Reshaping a nanobody against a DUF1491 protein

The starting design is a 113-residue nanobody that sits against a DUF1491 family protein from Maritalea, covering several strands and the edge of a helix. All structures and binding effects here, however plausible, are computed rather than measured.

Target: MSRLRSELWVAALVRRLNSVGDFCVVSRKGDKDAGQIWIEIDHLDGRHTLLAPAPANPDATEKEFIARVEAGDGQTVQSRLAKEVEYDPDFWVVSIETRKADLGLKIVSLN

Starting nanobody: EVQLVESGGGVVQPGGSLRLSCVASRITFSSSTMAWYRQTPGNQRDWLATIDDDGETYYADSVKGRFTVSRDNAKNTVYLQMNSLRPEDTALYYCRDFGPRYWGQGTLVTVSS

Co-folded model of the target and the binder:
């Protein structure tokens, strides 16, 4: 019952990161209610990370993400996002540029 | 395609002010997030300020309180008002459009002590 609409969750993330001096923008708007949220991170050293929603976890108290690209180049991230448009045209992309290791995002493993 | 043209750079004394402009050629400017960056030789570009399509603004800590970003959608222009300039603000200043992710050529700001 406390699940935020995608638009509100994205807005809160953007506001939080920018308030502490990190670059964070919505680079693609998705469905305001239930659009999947993908996050791309430029680590400012040539490495990039792409996060996608993790598989549903009924016990989760926060949104969970899984890395689809880990420390790859920017072209790899852009190619994966372009492919996702073919499967799901209604997803969000939040773009972050930061040297920080911890952004307050719950990243899980598929193991 | 987006073309971005920055202008308004120049030489100013410390404590002075400049207003930079960035004119975008794309007709969908009003729906784009725009940002300002600066770069000194040998360094990566540093983010300074962002303005989204709803007019919300964000600033890097190094310029907060001194710089103000704004937009005029009728003119497809984003502005950076720079006050209380310091020698460390000397740099090439760029705007960026987050749709096609283009960069302009930049406009040079020199703050001479």

Numbering is sequential along each chain, not an antibody scheme. The nanobody's T33 (CDR1), W47 (framework) and F98 (CDR3) cover a hydrophobic patch formed by target F23 and V25, while its Y58 (CDR2) leans on the target helix at V14 and N18. Salt bridges join nanobody D53, R96 and R101 to target K29, E97 and E40, respectively. Framework residues Y37 and Q44 add hydrogen bonds. Each trial makes replacements in the nanobody and is compared with the baseline, the best design so far.

1. Q: What does Y58T do in CDR2? A: It is predicted to diminish binding. Tyrosine rests against target V14 and N18, whereas the threonine variant has no reliable pose. The shorter side chain may fail to reach the helix.

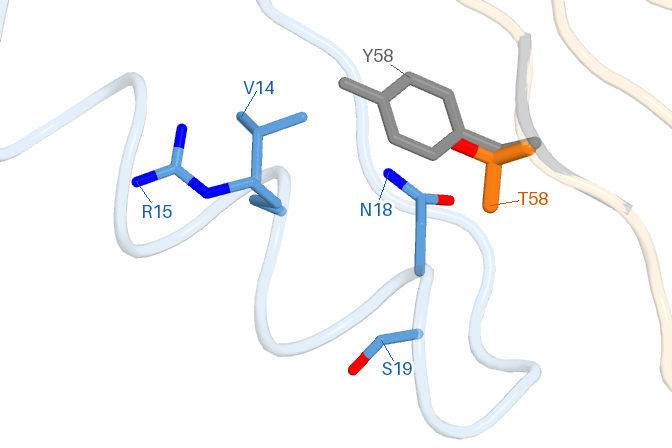
Y58T overlaid on the earlier pose near target V14 and N18, with the old side chain gray, the new one orange and target residues blue. Only one of the repeated predictions is pictured each time, with dashes for its possible hydrogen bonds; only those that persist from model to model count as bonds in the text.

2. Q: How does Y58L fare? A: Predicted binding diminishes sharply. Leucine is hydrophobic but lacks the flat ring that meets target V14 and N18, which may matter in this setting. The model cannot place the variant with confidence.

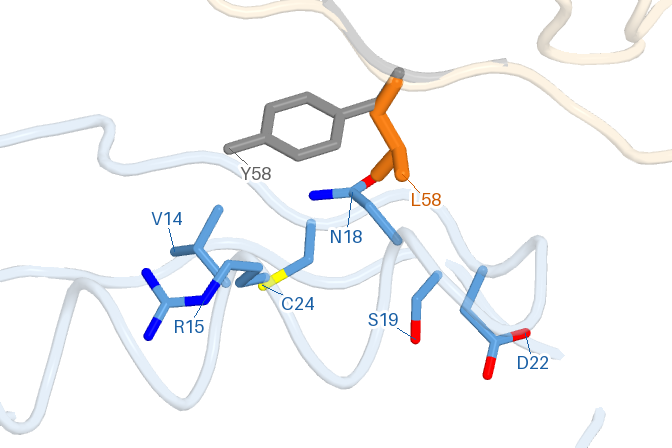
Y58L overlaid on the earlier pose near target V14, N18 and C24.

3. Q: What about D53Y, also in CDR2? A: This is predicted to diminish binding greatly. Aspartate pairs with target K29, and a bulky, neutral tyrosine cannot form that salt bridge. Lost charge is a plausible cause, though no dependable pose emerges.

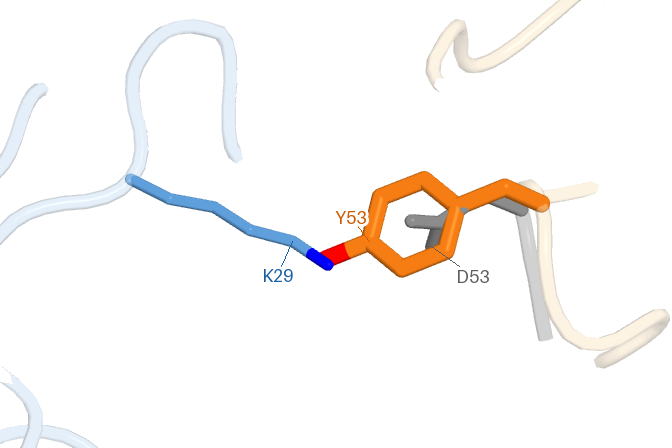
D53Y overlaid on the earlier pose beside target K29.

4. Q: What follows from R101Y in CDR3? A: Modelled binding is again much diminished. Tyrosine removes the positive charge that pairs with target E40. The variant's placement is uncertain, so that explanation remains an inference.

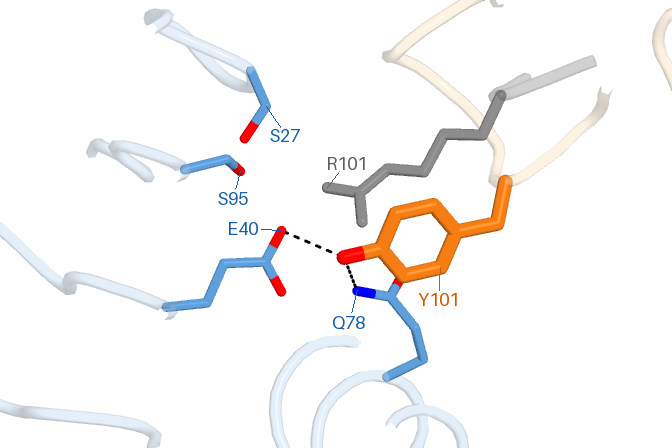
R101Y with target S27, E40, Q78 and S95.

5. Q: How does Y58I compare? A: It is expected to diminish binding substantially. Isoleucine branches close to the backbone and may cover target V14 and N18 poorly, but there is no trustworthy pose to check. The starting design remains the baseline.

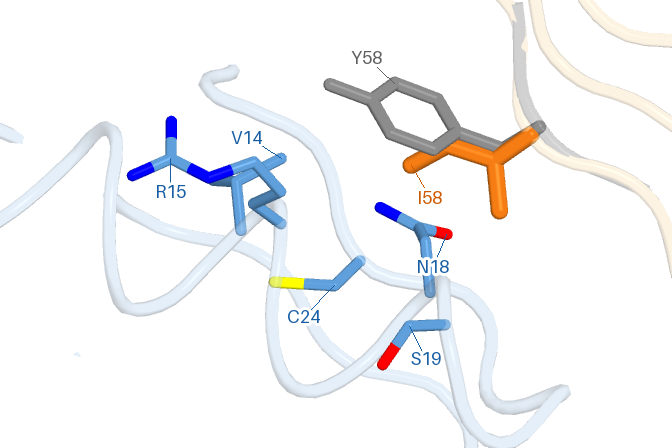
Y58I overlaid on the earlier pose near target V14, N18 and C24.

6. Q: What do F98W and P100N do together in CDR3? A: The pair is predicted to boost binding and becomes the baseline. Tryptophan keeps phenylalanine's contacts with target F23 and V25 and extends to S27 and S95, although nanobody R96 loses its salt bridge to target E97. Position 100 makes no lasting contact before or after. The broader ring is an appealing explanation, but this trial cannot divide the credit.

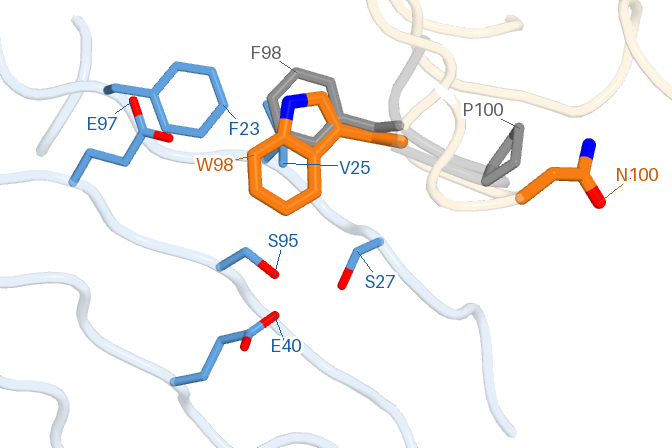
F98W and P100N with target F23, V25, S27 and S95.

7. Q: How does Y58L fare on this baseline? A: It is predicted to diminish binding severely and is dropped. Tyrosine still touches target V14 and N18, and leucine again leaves the pose unresolved. The altered CDR3 apparently does not compensate.

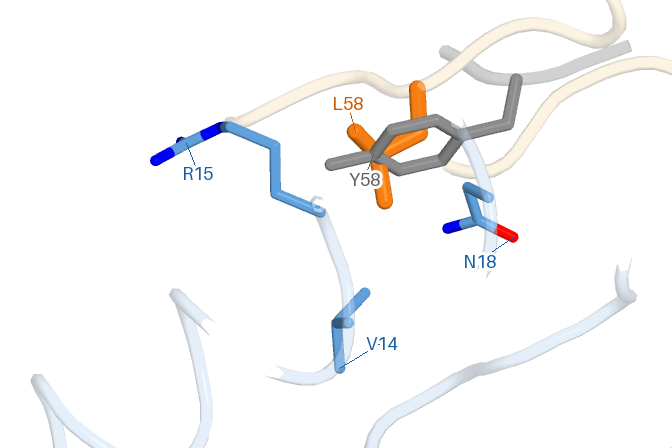
Y58L with target V14, R15 and N18.

8. Q: What happens with T33I in CDR1? A: The prediction is a boost to binding, so I33 is kept. Threonine touches target V25 and hydrogen-bonds to the backbone of V26. Isoleucine keeps only the V25 contact, perhaps a better match for that nonpolar side chain. The wider interface shifts too: nanobody W47 gains target N18 and G21, and Q44 hydrogen-bonds to target R99. Meanwhile, nanobody Y58 leaves target N18, Y37 stops packing against target E97, and D53 loses its salt bridge to target K29.

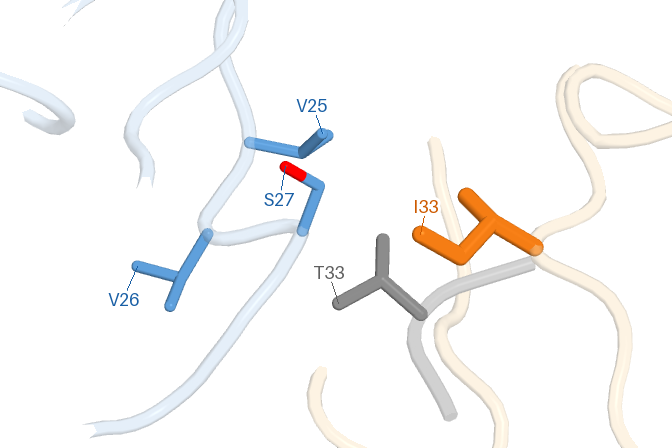
T33I with target V25, V26 and S27.

9. Q: What is the effect of Y58F with W98F? A: Together they are predicted to diminish binding, and neither is kept. F58 touches target V14 just as tyrosine does. F98 retains target F23 and S95 but gives up S27 and tryptophan's hydrogen bond to E97, while nanobody A35 picks up target F23. The visible losses are at position 98, though the pairing leaves the cause open.

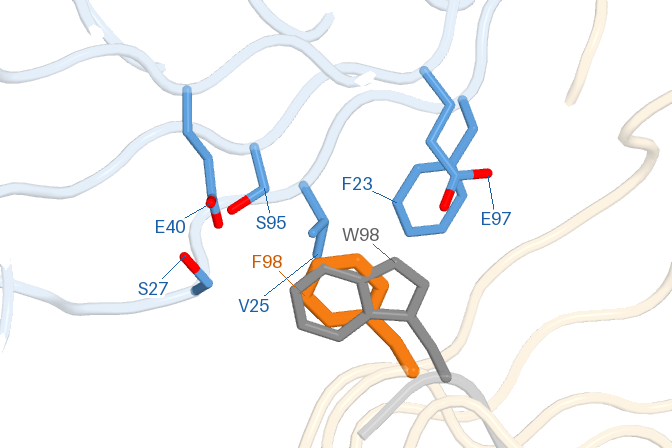
W98F with target F23, S27, S95 and E97.

10. Q: What does T50V do in CDR2? A: Computed binding diminishes, so threonine stays. T50 only grazes target F23 and V25, whereas valine packs against both. Nanobody I33 also gains target S27, and R101 recovers its salt bridge to target E40. These added contacts do not explain the decline.

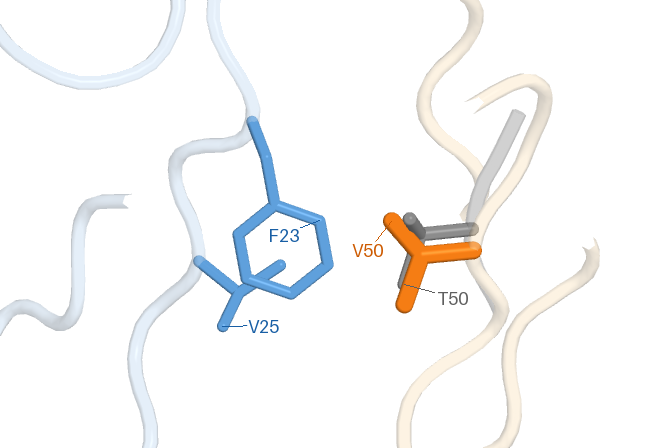
T50V with target F23 and V25.

11. Q: And W98F alone? A: It is predicted to diminish binding markedly. Phenylalanine still meets target F23 and S95, but the S27 contact and the E97 hydrogen bond disappear. This isolates tryptophan's value, which probably comes from its larger surface and its ring NH, a hydrogen-bond donor that phenylalanine lacks.

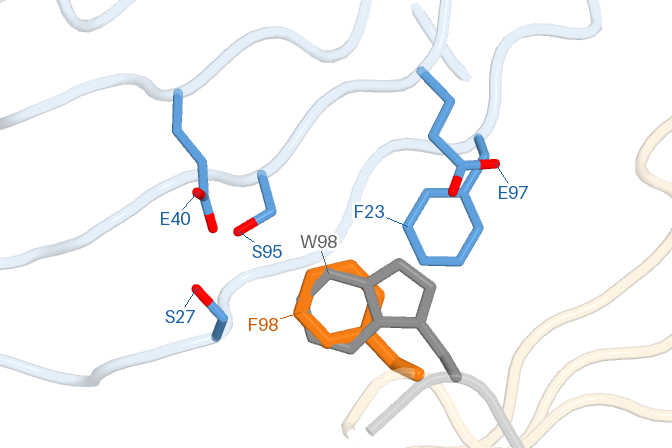
W98F with target F23, S27, S95 and E97.

12. Q: How about T50L? A: Expected binding diminishes steeply. Like valine, leucine turns a glancing touch on target F23 and V25 into direct packing, so the contacts again offer no explanation. Both replacements remove threonine's hydroxyl, and leucine's extra bulk might also crowd the interface.

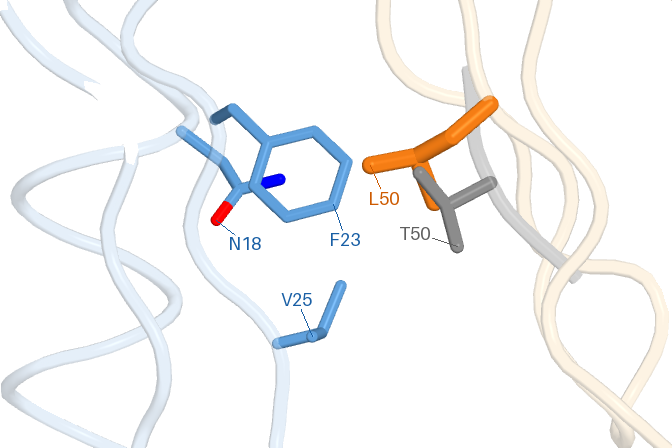
T50L with target N18, F23 and V25.

13. Q: What does Y58L do with I33 in place? A: It is predicted to boost binding and joins the baseline. Tyrosine now touches only target V14, while leucine reaches both V14 and V25, and nanobody I33 gains target S27. The only sequence difference from trial 7 is T33I. With nanobody W47 now covering target N18, position 58 may be free to fit between the two valines.

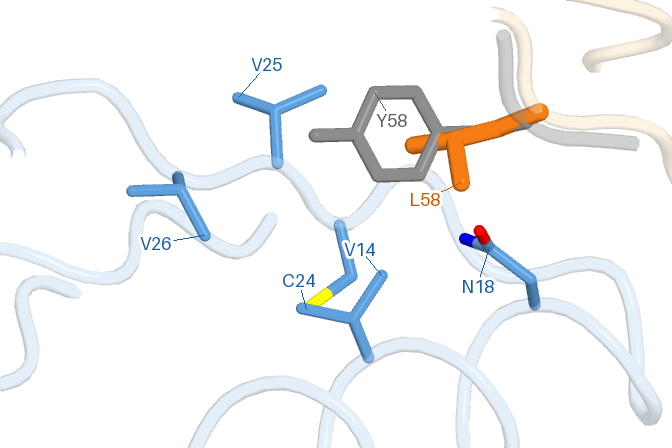
Y58L with target V14, N18 and V25.

14. Q: What comes of combining I33L and L58E? A: Predicted binding is greatly diminished, and both are discarded. L33 keeps target V25 but trades S27 for F23. E58 keeps target V14 and hydrogen-bonds to N18, but loses V25. A charge beside hydrophobic residues could be costly, as could the new shape at position 33; the two effects cannot be separated.

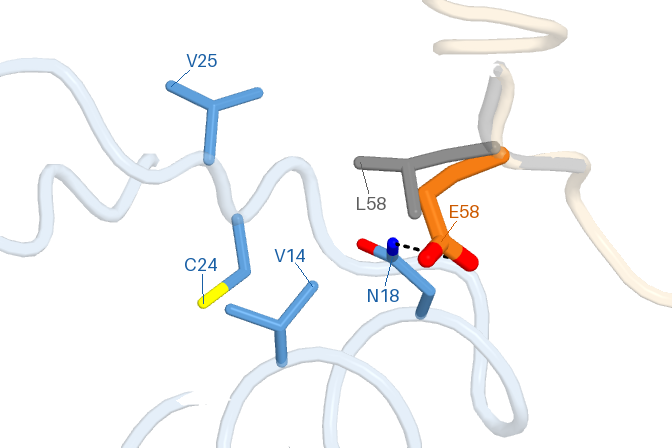
L58E with target V14, N18 and V25.

15. Q: What does G99T do in CDR3? A: A boost to binding is predicted, and T99 is carried forward. Neither glycine nor threonine makes a stable target contact, so contacts do not account for it. Threonine restricts the backbone more and might steady the loop next to nanobody W98.

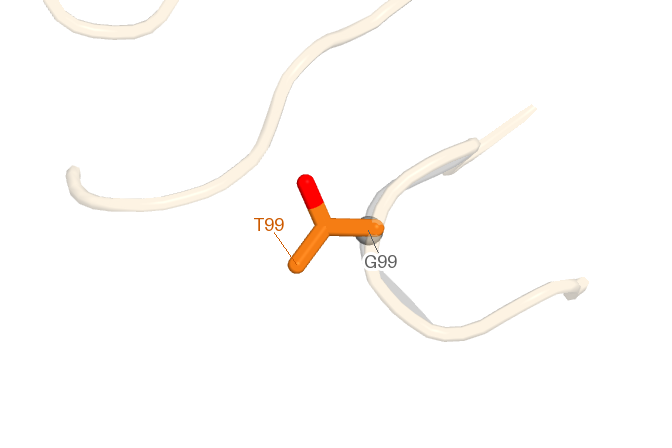
G99T, with no target residue close enough to be drawn.

16. Q: How do T57I and L58F fare together in CDR2? A: They are predicted to diminish binding, leaving the baseline unchanged. Position 57 has no persistent target contact with either side chain. F58 keeps target V14 but loses V25, and nanobody I33 loses target S27. This undoes the contacts gained in trial 13, though T57I may share responsibility.

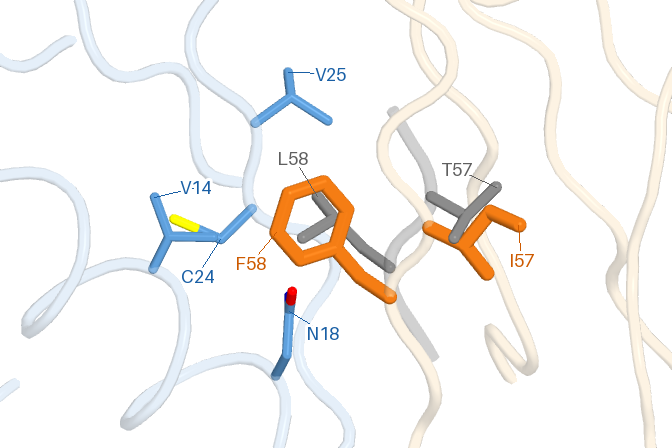
L58F and T57I with target V14, N18 and V25.

The best design overall comes from trial 15 and carries T33I, Y58L, F98W, G99T and P100N. Its interface is modelled with confidence, and it is predicted to bind far better than the start.

Final nanobody: EVQLVESGGGVVQPGGSLRLSCVASRITFSSSIMAWYRQTPGNQRDWLATIDDDGETLYADSVKGRFTVSRDNAKNTVYLQMNSLRPEDTALYYCRDWTNRYWGQGTLVTVSS

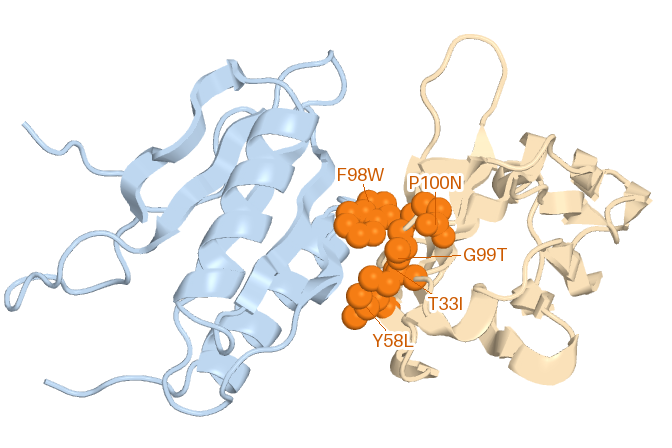
The final complex, with the target pale blue, the nanobody pale orange and side chains that differ from the start as orange spheres.

What does this target want from a binder? The predictions favor well-fitted hydrophobic side chains around target V14, F23 and V25. On the nanobody, that means isoleucine at 33 against target V25 and S27, and tryptophan at 98 spanning target F23, S27 and S95 while hydrogen-bonding to E97. Position 58 favors leucine once I33 is present; before that, tyrosine beats every replacement tried. Framework W47 covers target N18 and G21 through F23, and threonine is preferred over glycine at nanobody position 99.

Polar partners complete the modelled interface. Nanobody Y37 and R96 engage target E97, Q44 meets target R99, and the acidic D54 and E56 pair with target K29.

The predictions argue against phenylalanine at nanobody position 98 and valine or leucine at 50, even though the latter two add packing. They also disfavor tyrosine in place of the charged D53 or R101, at least in the starting design.